# A nanobody against a SnoaL-like domain, round by round

## The target and its surface

The target is a SnoaL-like domain-containing protein from the fungus Favolaschia claudopus; the sequence shown may be one domain of it. The binder is a nanobody, a single antibody domain that reaches its target mainly through three loops, CDR1, CDR2 and CDR3.

Target sequence: MTIKATLESKQLQNAHAFLALMSVPDFDGVAELLAPNFMLEFFPESLSPPGGKHALNGKETVKFFKRATDDVFEYIVYLPPLYTFQGPDAVVIHVKSEGMTKSQRKYENEYMYTFQFSGEKIVKLGQFVDSKYYAEFFGAGGVAAAGACDSDA

Starting nanobody: DVQLVESGGGLVQAGGSLGLSCAASGTIGTFNRMGWYRQAPGKQREMVATSTSSGSTNYADSAKGRFTISRDNAKNTVYLQMNSLKPEDTAVYYCNYLVASIETLAQRYWGQGTQVTVSS

Structure prediction before any mutation:
């Protein structure tokens, strides 16, 4: 096994680990997968309010997801991927989620996650959601705005 | 697949205490969450307490200060100690196990439930 083949295997494992750890959740474990200069971007951009924050660094990302679990979701878990694609220093995962809000609304969304790597660490992550479902479920501002203000779900 | 066996339910007077346990067997994952949910007649199932493989715990507001979740990882068993019980704690208590793996991501399993009845 070459050094490159070993790295690509680890990158794929770490992309899957991100989603698995998010489902537990284990936010300390998630943080350990991220490069120091990590950035998360939310998509589609049309869901972001004008002047709203749609990109988060590693600390902001962990805080955002922790608040989502603390304030909005009783649980949210990622189901077995529909498709997984791997290229040089990149993994794309098409996946669905299942969850329940603290207000007892069933949440079932669909995602394209784009992972970019620096070595074994995730350096960039794009979260593309089903925008119609997301907007209908949360309304304007959505859960993606939770890092800025309130959780009204 | 995972099988869950709850035990420890029963009838108790208000103000009393009761301990529940849930043993998981089968395909046990490294990344997991175990916990207790309950469902009273005519109500939706609600979370009571959860404990993750990373050591985090979470409690419903109705359980904080009265209930304690703990786990024995060697036995794959989760416990719920319930103190200062009230008639409104009467419900069927369900064990829940979530396993997250890099191969299949999350899968959730439920126990058959154990009845807890708190008389006034």
């Amino acid at each position: 096994m070459t050094i490159k083949a070993t790295l690509e295997s680890k990158q794929l494992q770490n992309a899957h680990a991100f989603l698995a750890l998010m489902s537990v959740p284990d936010f300390d474990g998630v943080a350990e997968l991220l490069a120091p200069n990590f950035m998360l971007e939310f998509f589609p951009e049309s869901l972001s309010p004008p002047g709203g924050k749609h990109a988060l660094n590693g600390k902001e990302t962990v805080k955002f997801f922790k608040r989502a679990t603390d304030d909005v979701f009783e649980y949210i878990v990622y189901l077995p991927p529909l498709y997984t694609f791997q290229g040089p220093d990149a993994v794309v995962i098409h996946v669905k989620s299942e969850g329940m809000t603290k207000s007892q609304r069933k949440y079932e969304n669909e995602y394209m996650y784009t992972f970019q790597f620096s070595g074994e660490k995730i350096v960039k992550l794009g979260q593309f959601v089903d925008s119609k479902y997301y907007a209908e479920f949360f309304g304007a501002g959505g859960v993606a705005a939770a890092g800025a203000c309130d959780s009204d779900a | 697949d995972v099988q869950l066996v709850e035990s420890g339910g029963g009838l108790v007077q208000a103000g009393g205490s009761l301990g529940l346990s849930c043993a998981a067997s089968g395909t046990i994952g490294t990344f997991n969450r175990m916990g207790w949910y309950r469902q009273a007649p005519g109500k939706q199932r609600e979370m009571v307490a959860t404990s993750t493989s990373s050591g985090s715990t979470n409690y419903a507001d109705s359980a904080k200060g009265r209930f304690t979740i703990s786990r024995d990882n060697a036995k794959n068993t989760v416990y719920l100690q319930m103190n200062s019980l009230k008639p409104e704690d009467t419900a069927v208590y369900y064990c829940n196990y979530l396993v997250a793996s890099i191969e299949t991501l999350a899968q959730r399993y439920w126990g058959q439930g154990t009845q807890v009845t708190v008389s006034s």

Residue numbers run sequentially along each chain as shown, not by an antibody numbering scheme.

The site combines a greasy helical face (A17, A20, L21, V24), a neighboring loop with the acidic D26, and a strand carrying E74, Y75 and V77. In the starting model, the binder's F31 in CDR1 rests on the target's L21 and V24, while the side chain of R33 hydrogen-bonds to the backbone of S23 and V24. In CDR2, T52 meets V24 and S54 meets D26. CDR3 covers the rest: L98 and A106 on V77, A100 on A20, I102 on H16 and A17, L105 around L79, and R108 on Y75.

Nothing here has been measured: the structures are models, and the binding labels are predictions with no experimental affinities behind them.

## CDR2 near K102 and CDR3 near V77

Round 1 tests N58→D in CDR2. It is predicted to bind worse than the starting design, so N58 stays. In the starting model, N58 only grazes the target's K102. With D58 the model settles on no reliable placement, so there are no new contacts to read. An acid near a lysine looks reasonable on charge alone, and the contacts don't explain why it fails to help here.

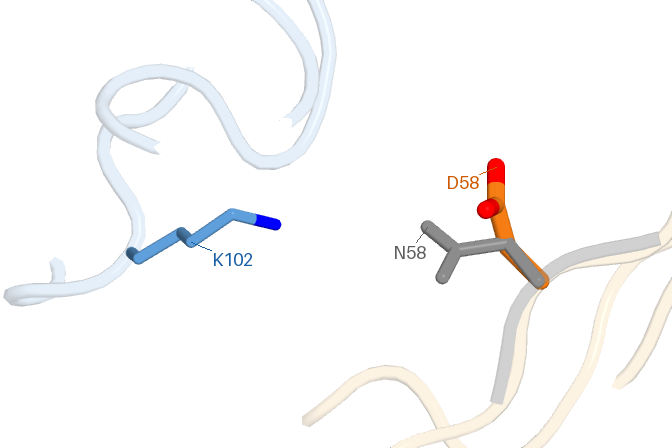
N58→D near the target's K102, with the old side chain in gray, the new one in orange and the target in blue, laid onto the earlier design's pose. Throughout, dashed lines are the polar contacts of just the one model drawn; the text goes by what most predictions agree on, which may be fewer bonds.

Round 2 tests L98→R in CDR3. It is predicted to strengthen binding greatly, and R98 is carried forward. L98 sits on the target's V77; R98 makes only light contact with V24, P25 and Y75. The whole pose shifts. The binder's F31 now also covers A17 and A20, and T52 hydrogen-bonds to D26, while R33 loses its bonds to the backbone of S23 and V24, and M47 loses its backbone bond to E74. A positive charge probably suits a surface holding D26, D28 and E74, though R98's own contacts are too slight to account for the size of the gain.

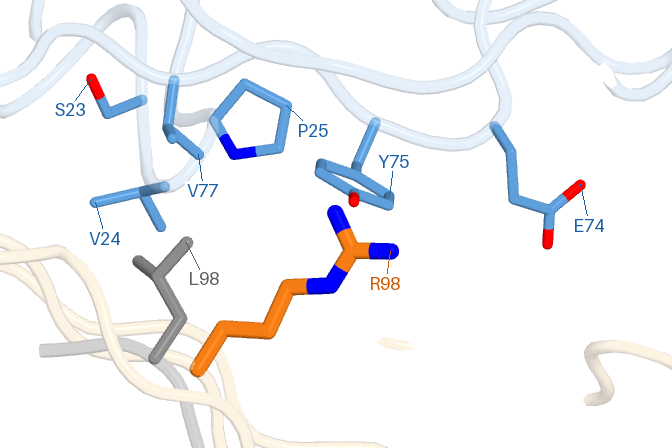
L98→R beside the target's S23, V24, P25, E74, Y75 and V77.

## The middle of CDR2, the CDR3 tip and CDR1

Round 3 tests T52→I + I102→A. The pair is expected to reduce affinity severely, and neither replacement is kept. In the best design so far, T52 touches the target's D26 and hydrogen-bonds to it, and I102 fills a greasy spot between H16, L19 and P81. The double variant has no dependable pose. Isoleucine cannot hydrogen-bond through its side chain, and alanine covers less surface than isoleucine, so either change could plausibly hurt; the round does not separate them.

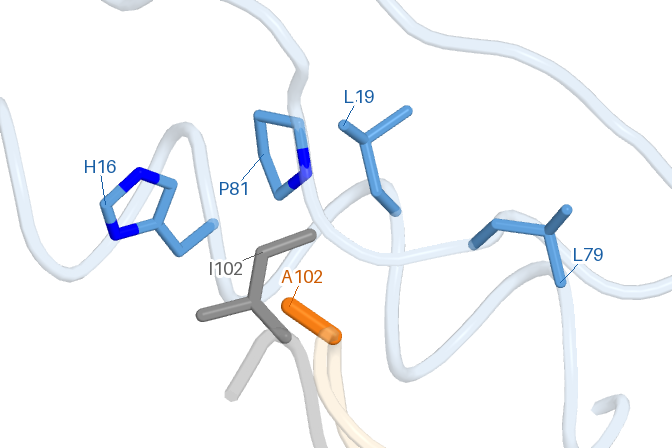
I102→A beside the target's H16, L19, L79 and P81.

Round 4 tests N32→Q + T104→V. Together they are predicted to weaken binding, and the best design so far stands. Residue 32 in CDR1 brushes the target's V24 with either side chain, while position 104 in CDR3 goes from a light touch on P80 to no lasting contact. Elsewhere, R33 and R98 press more closely on the target, but A100 leaves S23 and I102 leaves L19 and P81. The lost greasy contacts at the CDR3 tip may outweigh the gains, and the blame cannot be split between the two replacements.

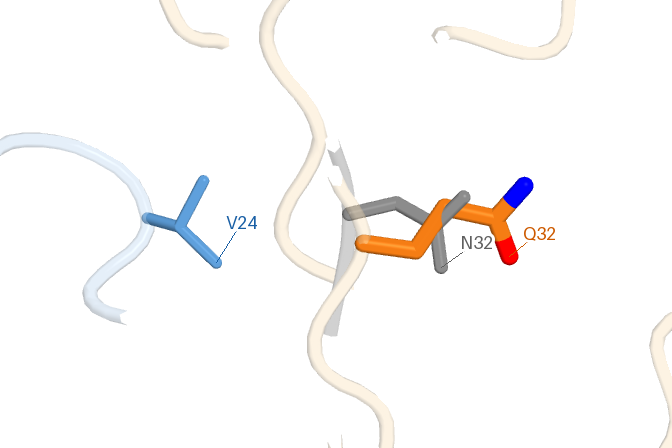
N32→Q beside the target's V24.

Round 5 tests N32→L alone. It is predicted to bind far worse, so N32 remains. The asparagine only brushes the target's V24, and the leucine variant yields no trustworthy pose. Leucine might look natural beside a valine, yet it gives up the polarity of asparagine, which may matter at this spot. With so little contact beforehand, the model does not show why the drop is so large.

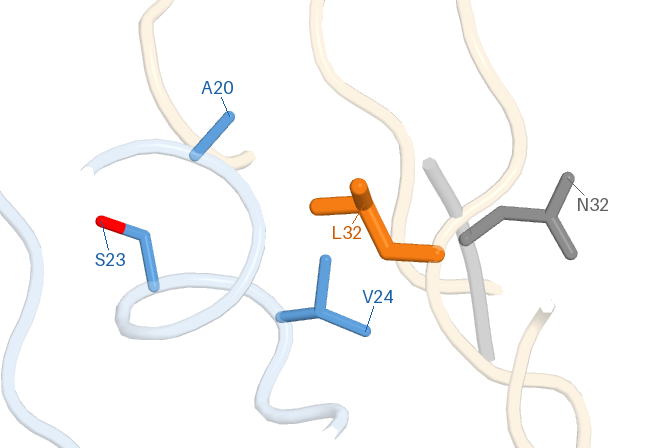
N32→L near the target's A20, S23 and V24, laid onto the earlier design's pose.

## CDR2 beside D26, D28 and K66

Round 6 tests S56→N. It is expected to reduce affinity strongly, and S56 is retained. Both the serine and the asparagine hydrogen-bond to the target's D28 and rest against it. The visible loss is next door, where the backbone of S54 no longer bonds to D26. The larger asparagine may crowd this part of the loop, but the direct contacts at position 56 offer no explanation.

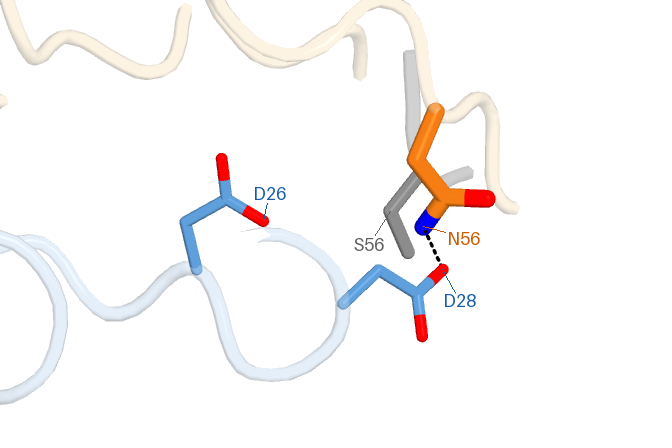
S56→N beside the target's D26 and D28.

Round 7 tests R33→Y + S54→Y. The pair is predicted to weaken binding drastically, and both original residues stay. Beforehand, R33 lightly touches the target's V24 and P25, and S54 hydrogen-bonds to D26 through both its backbone and its side chain. With two tyrosines, the model finds no convincing pose. Two bulky rings in place of an arginine and a small serine may simply not fit, though the round cannot say which one matters more.

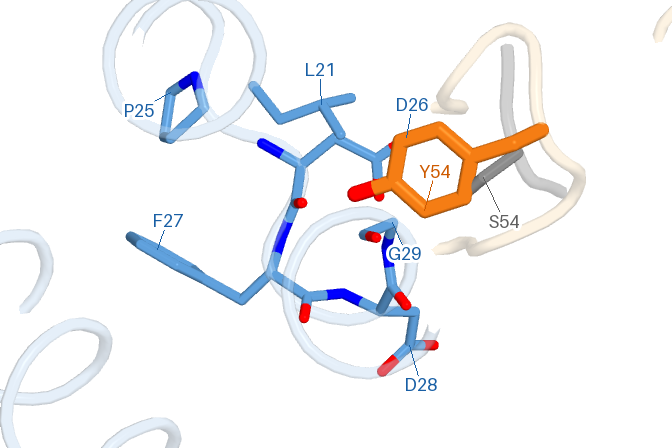
S54→Y near the target's L21, P25, D26, F27, D28 and G29, laid onto the earlier design's pose.

Round 8 returns to N58→D, now in the design that carries R98. This time it is predicted to bind better, and D58 joins the best design so far. N58 has no lasting contact in this pose, whereas D58 forms a salt bridge with the target's K66. The side chain of R33 also gains a hydrogen bond to the backbone of P25. Opposite charges make the gain easy to rationalize. The same replacement was predicted to hurt in round 1, so its value seems to depend on the surrounding pose.

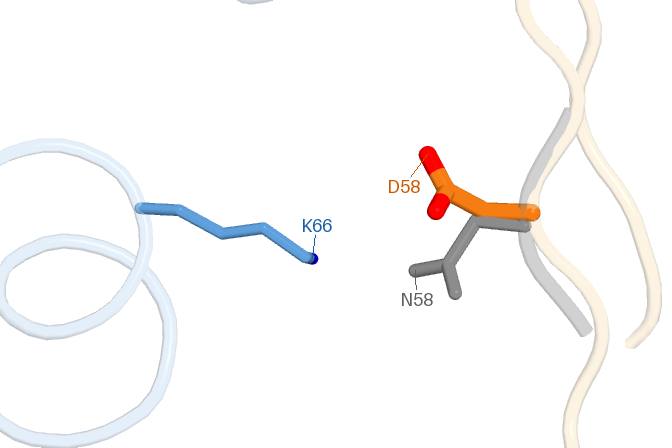
N58→D beside the target's K66.

## The CDR3 base at Y75

Round 9 tests R108→Y. It is predicted to bind far worse, and R108 stays. The arginine lies against the target's Y75, while the tyrosine hardly reaches it. R98 gains a side-chain hydrogen bond to the backbone of V24, and A100 moves from A20 to V24, but neither shift rescues the prediction. Two aromatic rings might be expected to pair well, yet here the long, charged arginine appears to suit Y75 better.

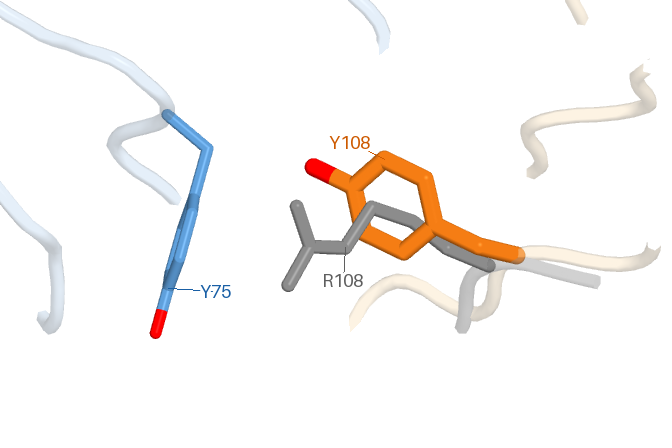
R108→Y beside the target's Y75.

Round 10 tests S54→P + R108→G. Together they are expected to lower affinity greatly, and neither is carried forward. S54 hydrogen-bonds to the target's D26, and R108 covers Y75. The double variant has no pose worth trusting. Proline's side chain cannot hydrogen-bond and glycine has no side chain to lay on the tyrosine, so both contacts are plausibly at risk, in proportions this round leaves open.

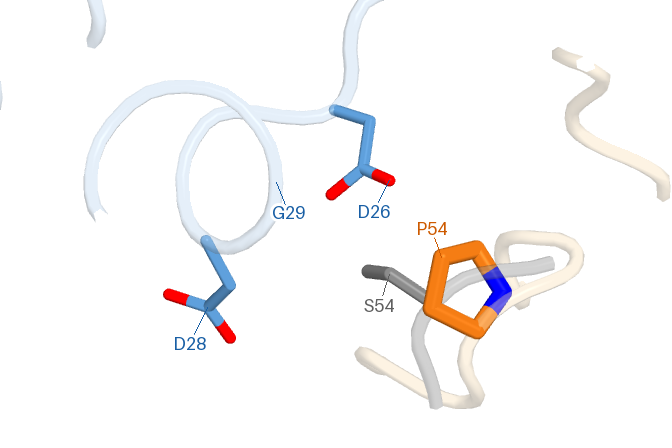
S54→P near the target's D26, D28 and G29.

## CDR1 against the helix and its neighboring loop

Round 11 tests R33→V. It is predicted to weaken binding severely, so the arginine remains. The side chain of R33 hydrogen-bonds to the backbone of the target's P25; V33 instead settles on V24. Valine gains a greasy contact but has no polar group with which to replace the hydrogen bond, a likely reason for the drop.

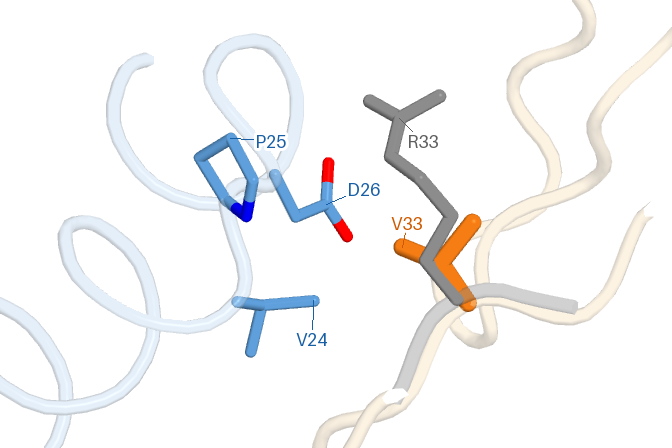
R33→V beside the target's V24, P25 and D26.

Round 12 tests F31→K + R33→Y. The pair is predicted to bind far worse, and the best design so far is unchanged. F31 covers the target's A17, A20 and L21, and R33 bonds to the backbone of P25. With both replaced, no firm pose emerges. Putting a charged lysine where an aromatic ring met three greasy residues is a probable cost, but R33 changes too, so the damage has no single owner.

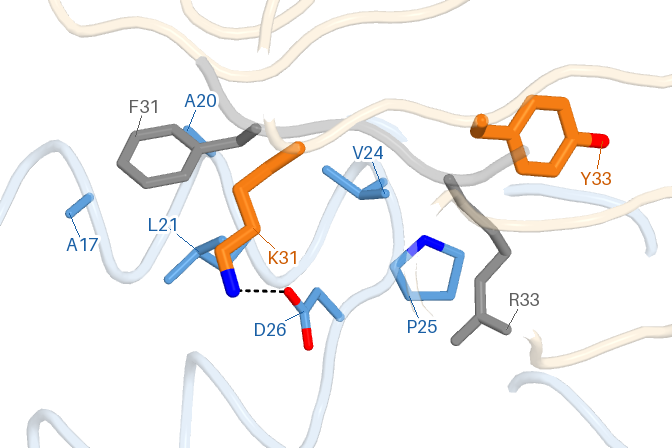
F31→K + R33→Y near the target's A17, A20, L21, V24, P25 and D26.

## D28 and the CDR3 tip

Round 13 returns to S56→N, now alongside D58. It is predicted to bind worse, and S56 is kept. As before, both side chains hydrogen-bond to the target's D28 and rest on it, and this time no neighboring contact is seen to change. The contacts therefore do not explain the result. The predicted loss is smaller than in round 6, but it points the same way.

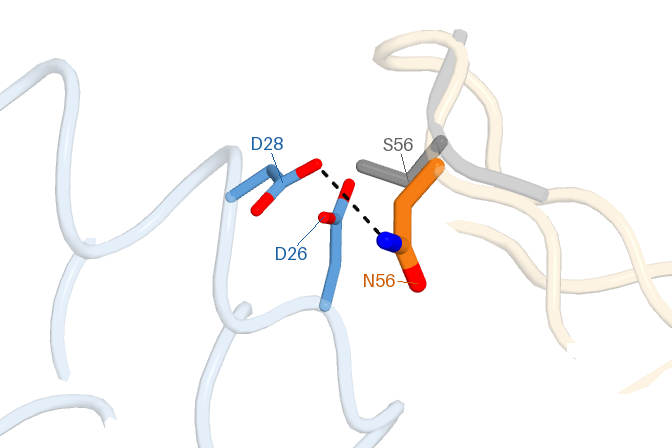
S56→N beside the target's D26 and D28, in the design carrying D58.

Round 14 tests S101→M + E103→F. Together they are expected to reduce affinity sharply, and both are dropped. S101 grazes the target's A20 and E103 grazes P80. M101 holds no lasting contact, while F103 lies on H16 and P81. More greasy contact at position 103 does not bring better predicted binding, and the contacts do not show why. Swapping two polar side chains for two large greasy ones may disturb the loop.

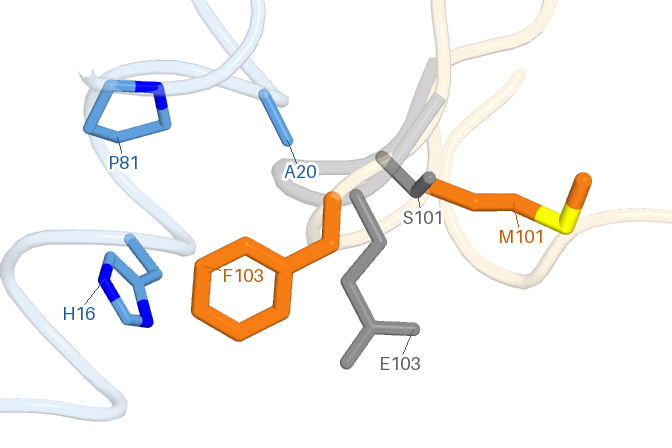
S101→M + E103→F near the target's H16, A20 and P81.

## CDR1 beside V24

Round 15 tests T30→P + N32→T. The pair is predicted to strengthen binding, and both replacements are carried forward. Position 30 has no lasting contact before or after, and position 32 brushes the target's V24 in both versions. The differences lie elsewhere: R33 now rests on P25, and R98 rests on V24 and gains a side-chain hydrogen bond to the backbone of E74, while A100 loses S23. The pair may help indirectly by letting the two arginines sit closer, but no round tests either replacement alone.

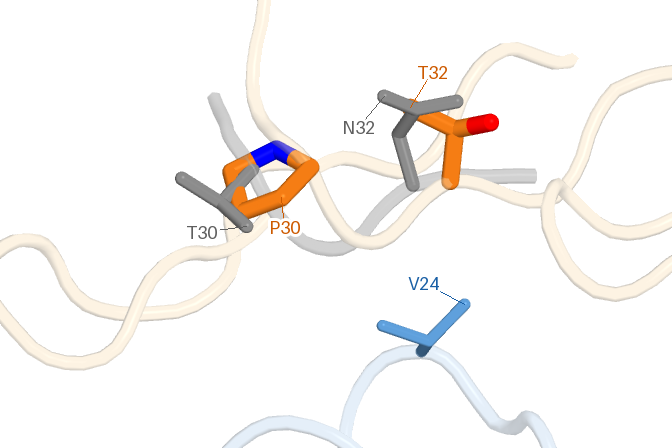
T30→P + N32→T beside the target's V24.

The design from round 15 is the overall best. It carries T30→P, N32→T, N58→D and L98→R, and it is predicted to bind far better than the starting nanobody, with a confidently modelled interface.

Final nanobody: DVQLVESGGGLVQAGGSLGLSCAASGTIGPFTRMGWYRQAPGKQREMVATSTSSGSTDYADSAKGRFTISRDNAKNTVYLQMNSLKPEDTAVYYCNYRVASIETLAQRYWGQGTQVTVSS

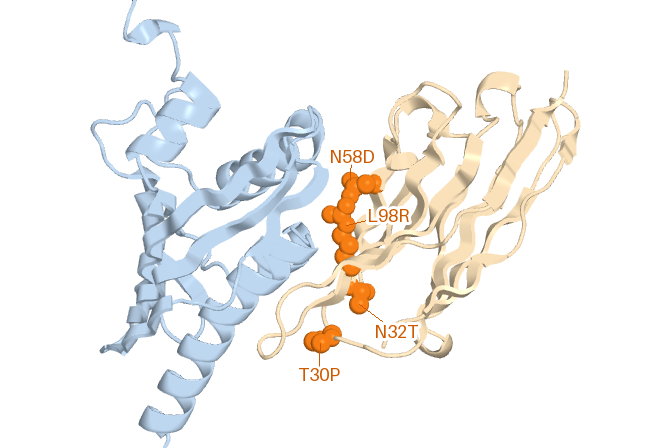
The whole final complex, with the target in pale blue, the binder in pale orange and the side chains that differ from the start as orange spheres.

## What this target wants from a binder

The predictions favor an aromatic ring at position 31, over the target's A17, A20 and L21. The one attempt to replace it with lysine looks poor, although R33 changed in the same round. At position 33 they favor arginine: valine alone is predicted to be much worse, and tyrosine fails in both pairs that include it. Position 32 seems to accept a small polar residue. Leucine alone is strongly disfavored, while threonine appears only in a favorable pair and glutamine only in an unfavorable one.

CDR2 faces acidic D26 and D28 and basic K66. Small, polar side chains able to hydrogen-bond suit the acidic side: S56 is preferred to asparagine twice, and replacing T52 or S54 looks harmful, though only in combination with other changes. An acid at position 58 can pair with K66, but only once the pose brings them together.

In CDR3, arginines at 98 and 108 are favored, the first near V24 and E74, the second against Y75. Tyrosine at 108 is a poor substitute. I102 fills a greasy pocket by H16 and A17, and trimming it is risky, though untested alone. Adding greasy bulk at 101 and 103 together is best avoided.

Two broader habits follow. A new contact is not proof of a better design, as F103 and V33 show. And a replacement that fails in one pose can deserve another try after the pose shifts, as D58 does.